The target is amidophosphoribosyltransferase from Prevotella.

Target sequence: MLTDFFSPRSCCVCGKRITEDSLICMECLLSIPFSRDSLRPEDNDTARMLWGKLHAEKAVAAVHYLPQSKMARLLYLIKYGKRPDVAHLLGRIVAEQLMLHGFFDDIDIVIPLPLHFKREKQRGYNQSLFIAKGVSEVTRLPIAAATVFRVRDTSTQTRLSASERLKNMEGAFRLACPEMIEGKHVLLIDDIFTTGASVTACGNELLTAKDVRVSVLTVGKSDGK

Starting binder: MSKRERNEIVLKLLIELLKEHNGERFIPIVVELVETGDNEDVMKAIRLVFVHLLRRARRRKKDVDLSLVREIAKFVEESE

All structures and binding effects here are computed rather than measured, and could be mistaken.

## Binder positions 51 and 54

The V51A+L54Y variant is predicted to bind less tightly than the starting design, which remains the running best. Both swaps lie in the binder's third helix. Val51 rests against the target's Glu96, which the smaller alanine hardly reaches. Tyr54 keeps the leucine's contact with target Met99 and hydrogen-bonds to the backbone of target Val138, but leaves Glu96. Thinner packing around Glu96 may be the cost.

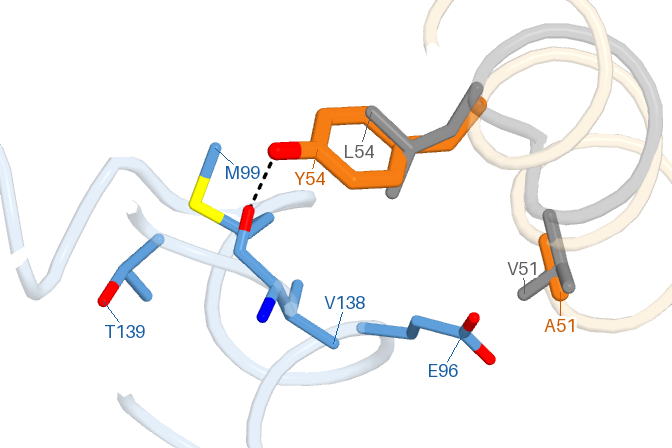
V51A+L54Y near target Glu96, Met99 and Val138, with old side chains gray, new ones orange and target residues blue. Here and below, any dashes link polar atoms that lie close in one sampled model; a bond that most other predictions lack is treated as absent in the text.

## Binder position 47

With R47F, the binder is expected to bind more readily, and this becomes the running best. Arg47, in the third helix, lies against only the target's Phe34. Phenylalanine keeps that contact and adds target Leu29, Glu96, Gln97 and Leu100. An aromatic ring probably suits this largely hydrophobic patch better than a flexible, charged side chain.

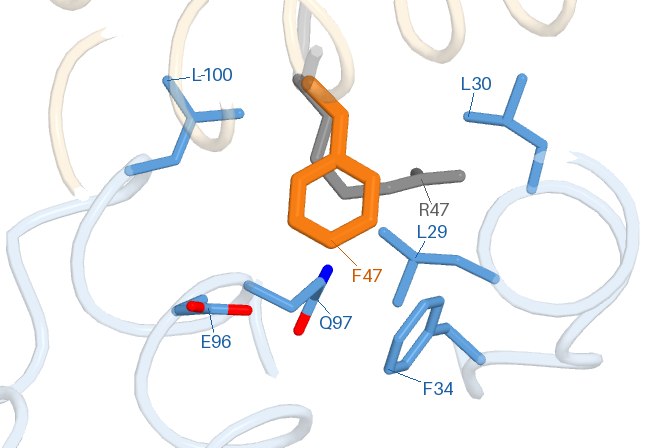
R47F among target Leu29, Phe34, Glu96, Gln97 and Leu100.

## Binder position 44

For K44E, the predicted binding is greatly weakened, and the swap is dropped. Lysine and glutamate both merely graze the target's Leu30 from the third helix, so the contacts do not explain the loss. The reversed charge may be responsible.

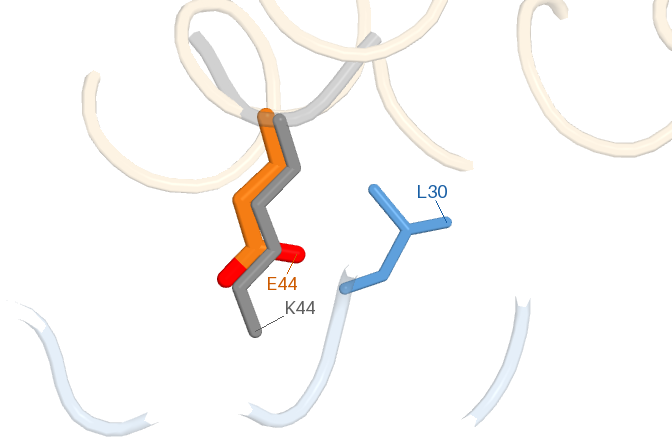
K44E beside target Leu30.

## Binder positions 55 and 73

The R55E+A73V variant is predicted to bind less tightly than the running best and is set aside. Binder Arg55 forms a salt bridge with the target's Glu96. Glutamate pairs with target Arg92 instead, but puts a negative charge beside Glu96. In the fourth helix, valine meets target Leu100 just as Ala73 does, making the charge reversal the likelier cause.

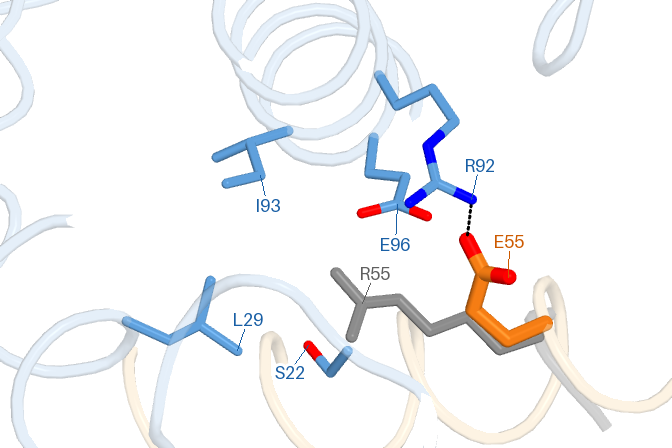
R55E near target Arg92 and Glu96.

## Binder positions 50 and 73

With F50L+A73R, the binder is expected to bind about as before, so the running best stands. Phe50, in the third helix, covers the target's Met99 and Leu100, and leucine trades Met99 for Glu96. Arg73 retains the contact with Leu100, hydrogen-bonds to its backbone and reaches target His101. Binder Phe47 loses Leu100, so gains and losses may cancel.

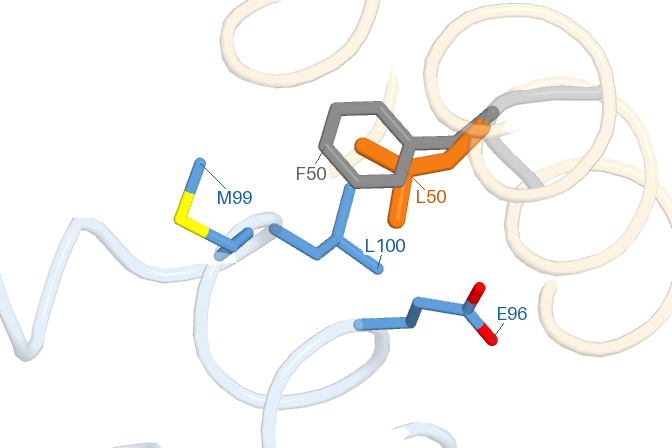
F50L near target Glu96, Met99 and Leu100.

## Binder positions 47 and 58

For F47A+R58K, the computed binding is much weaker, and neither swap is kept. Alanine gives up the ring's broad contacts and only brushes the target's Gln97 and Leu100. At 58, later in the same helix, lysine moves the arginine's backbone hydrogen bond from target Val138 to Glu137. Removing the ring probably matters more, given its predicted benefit as a single swap.

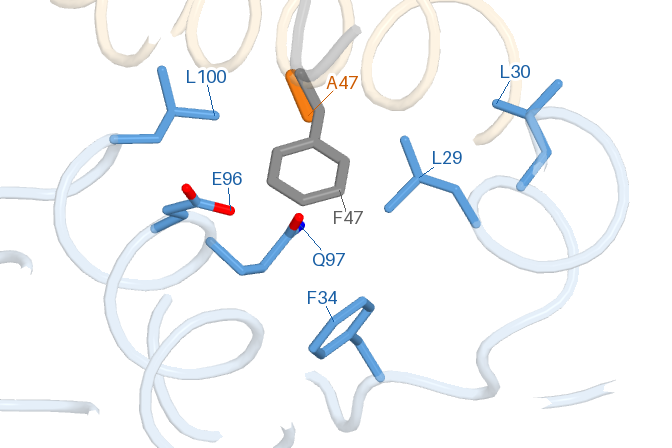
F47A near target Leu29, Phe34, Gln97 and Leu100.

## Binder positions 48 and 50

The L48Q+F50Y variant is predicted to bind less tightly than the running best and is discarded. Binder Leu48 sits against the target's Met26 and Leu30, whereas glutamine holds only Met26. Tyrosine preserves Phe50's contacts with target Met99 and Leu100. Both swaps bring polar groups to hydrophobic surfaces without a new hydrogen bond to the target, which may explain the decline.

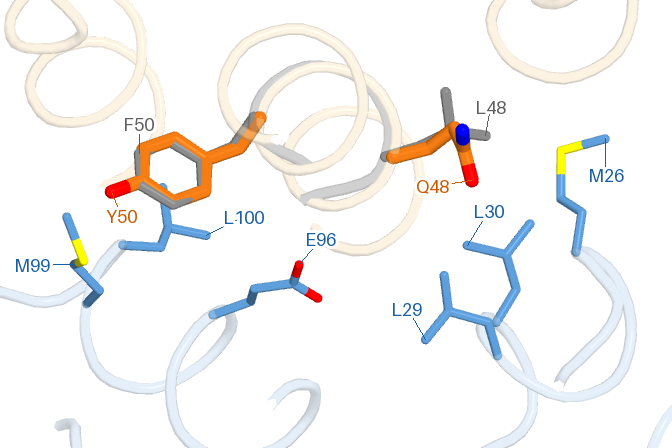
L48Q+F50Y near target Met26, Leu30, Met99 and Leu100.

## Binder positions 43 and 77

With M43E+E77V, the binder is expected to bind more readily, and both swaps join the running best. Met43, in the third helix, only skims the target's Leu100 and His101, while glutamate forms a salt bridge with target Arg36. In the fourth helix, Val77 exchanges the glutamate's hydrogen bond to His101 for hydrophobic contact with target Leu39. Binder Glu80 also pairs with Arg36. Either swap could supply the gain.

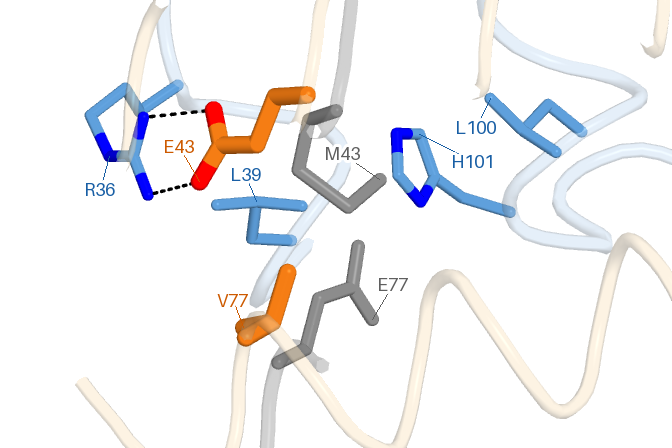
M43E+E77V near target Arg36, Leu39, Leu100 and His101.

## Binder positions 40 and 43

For E40D+E43M, predicted binding is essentially unchanged, and the running best stays. Restoring Met43 removes that position's salt bridge to the target's Arg36. One helical turn away, Asp40 forms its own, where Glu40 has no lasting contact. This suggests that Arg36 accepts an acidic partner from either position.

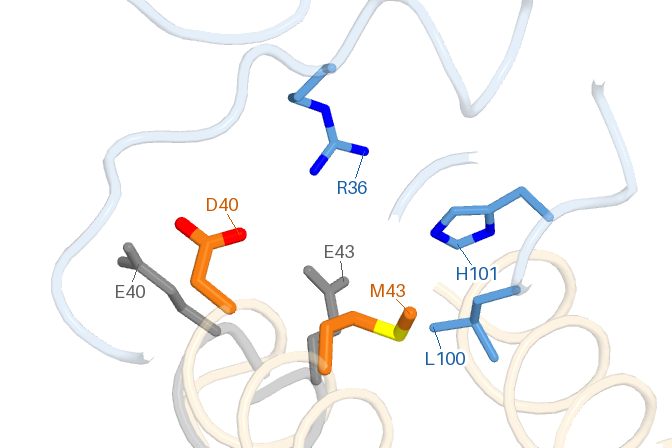
E40D+E43M near target Arg36, Leu100 and His101.

## Binder positions 48 and 50

The L48V+F50Q variant is predicted to bind far less tightly than the running best and is not kept. Val48 still touches the target's Met26 and Leu30. Gln50 stays against target Leu100 and hydrogen-bonds to the backbone of Glu96, but abandons Met99, while binder Phe47 loses Leu100. A polar amide may be costly to bury here, though the shorter side chain at 48 could contribute.

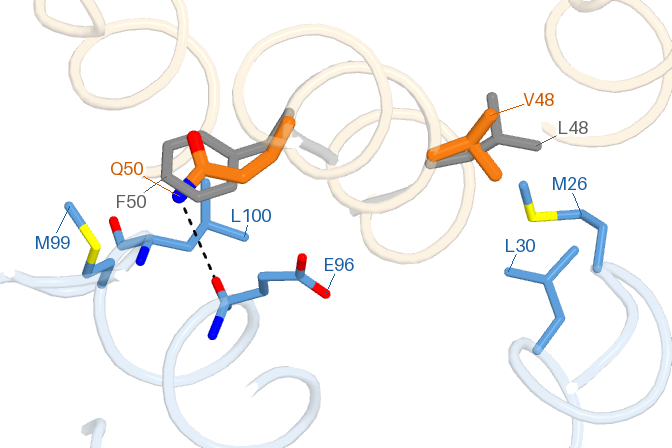
L48V+F50Q near target Met26, Leu30, Glu96, Met99 and Leu100.

## Binder positions 46 and 54

With I46A+L54V, the binder is expected to bind less readily, so the running best is retained. Ile46, in the third helix, leans on the target's Leu100, a contact that alanine loses. Leu54 lightly touches target Glu96, Met99 and Val138, and valine reaches only the latter two. Trimming both side chains probably leaves the helix less snug against the target.

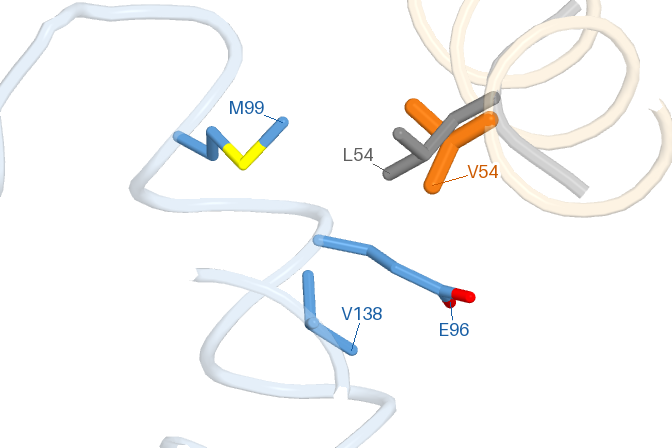
L54V near target Glu96, Met99 and Val138.

## Binder positions 50 and 58

For F50Y+R58S, the computed binding is weaker, and the pair is dropped. Tyrosine again keeps the phenylalanine's contacts with the target's Met99 and Leu100. Arg58 here hydrogen-bonds to the backbone of target Glu137 and Val138, while serine makes no stable contact. Those lost bonds could account for the result, but so could the added hydroxyl at 50.

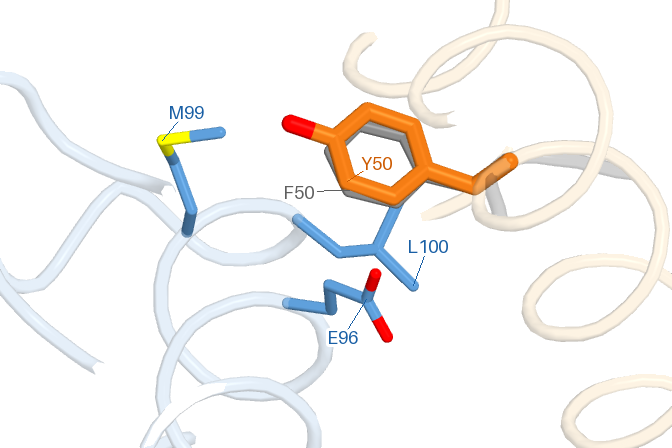
F50Y near target Glu96, Met99 and Leu100.

## Binder positions 29 and 50

The I29K+F50V variant is predicted to bind more tightly than the running best and takes its place. Ile29, in the second helix, has no persistent target contact at this stage. Lysine lays its long chain against the target's Met26 and Leu30 and forms a salt bridge with Glu27. Val50 gives up target Met99 and Leu100 and only grazes Glu96. Binder Phe47 loses Leu100, but Leu54, Arg55 and Arg58 all gain contacts with Glu96. The gain may come from the lysine, from the third helix settling around a smaller residue, or both.

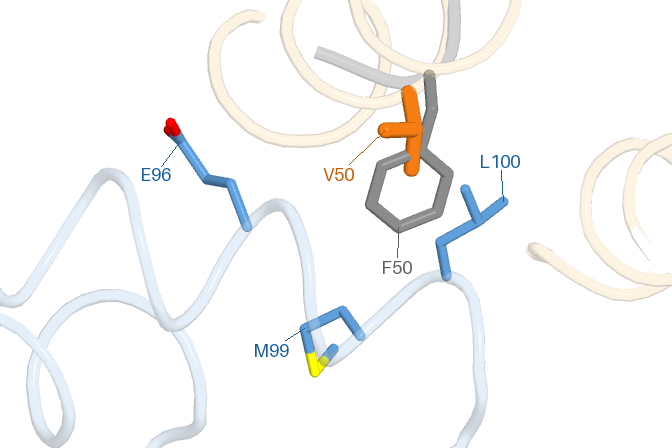
F50V near target Glu96, Met99 and Leu100.

## Binder positions 51 and 70

With V51R+R70L, the binder is expected to bind much less readily, and neither swap is carried forward. Arg51 adds a salt bridge to the valine's contact with target Glu96 and reaches target Leu29. In the fourth helix, Leu70 touches target Met99 and Leu100 but loses the arginine's hydrogen bond to the Met99 backbone and its salt bridge with target Asp105. The binder also moves on the target, and its Phe47 leaves target Phe34. Crowding at 51 and lost anchoring at 70 are both plausible causes.

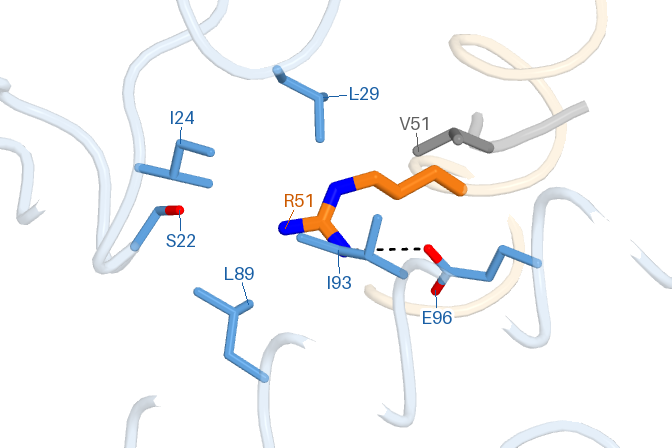
V51R near target Leu29, Ile93 and Glu96.

## Binder position 55

For R55D, the predicted binding is weakened, so the running best keeps its arginine. Arg55 lies against the target's Glu96 and pairs with its charge. Aspartate, like glutamate earlier, bridges to target Arg92 while placing a like charge near Glu96. This single swap suggests that pairing with Arg92 does not repay turning attraction to Glu96 into repulsion.

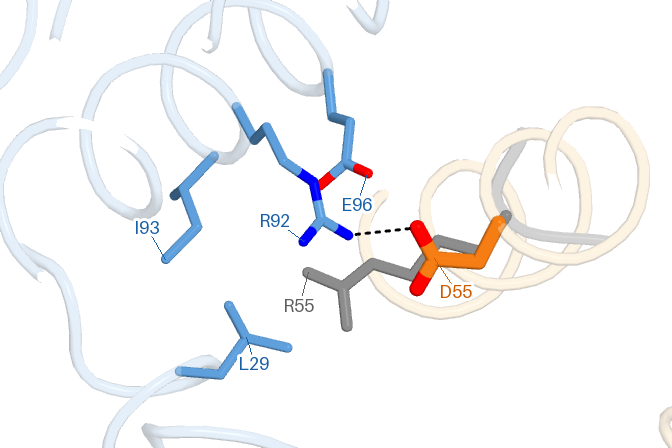
R55D near target Arg92 and Glu96.

## Binder positions 44 and 47

The K44R+F47K variant is predicted to bind far less tightly than the running best and is discarded. Arg44 replaces the lysine's packing against the target's Leu30 with a hydrogen bond to its backbone. Lys47 still meets target Phe34 and bonds to the backbone of Ile93, but loses the ring's contacts with Leu29, Glu96 and Gln97. Putting a charge back into this hydrophobic patch is the likelier problem, although the swaps are not separated.

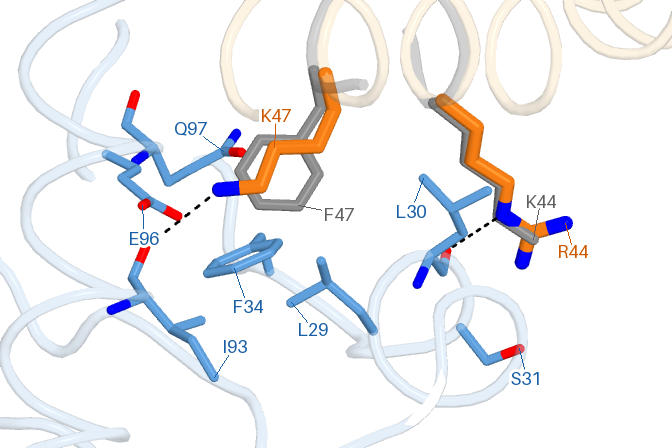
K44R+F47K near target Leu29, Leu30, Phe34, Ile93, Glu96 and Gln97.

## The overall best design

The best design carries I29K+M43E+R47F+F50V+E77V. It is predicted to bind far more tightly than the starting binder, and its modelled interface is confident.

Final binder: MSKRERNEIVLKLLIELLKEHNGERFIPKVVELVETGDNEDVEKAIFLVVVHLLRRARRRKKDVDLSLVREIAKFVVESE

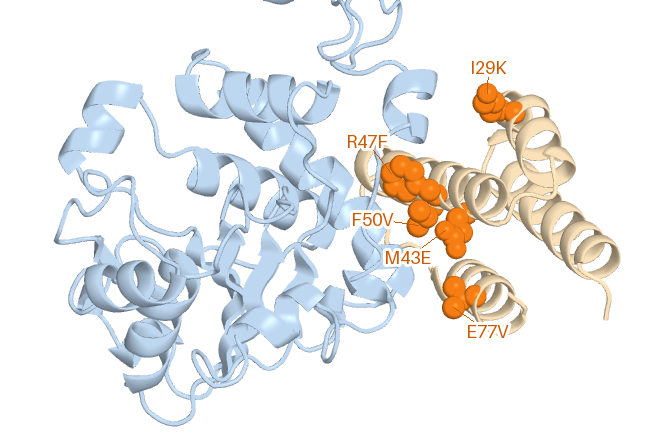
The final complex, with the target pale blue, the binder pale orange and side chains that differ from the start as orange spheres.

## What this target wants

The predictions favor a hydrophobic center on the binder's third helix. The clearest preference is phenylalanine at 47, against the target's Leu29, Phe34, Glu96 and Gln97. Around it, they support binder Ile46 on target Leu100, Leu48 on Met26 and Leu30, and Val51 and Leu54 by Glu96, though these are changed only in paired swaps. Position 50 appears to tolerate phenylalanine, leucine or valine.

At the edges, the predictions favor complementary charges. The best design sets binder Lys29 against target Glu27, Arg55 and Arg58 against Glu96, and Arg70 against Asp105. Target Arg36 pairs with binder Glu80 and with an acid at 43, or alternatively at 40. Binder Lys44 rests by target Leu30, and Val77 covers target Leu39.

The predictions argue against acids at binder positions 44 and 55 and, from paired swaps, against small or charged residues at 47, polar ones at 48 and 50, and trimming the hydrophobic side chains at 46, 51 and 54. A new salt bridge or hydrogen bond is not enough in itself, since several variants gain one and are still predicted to bind more weakly.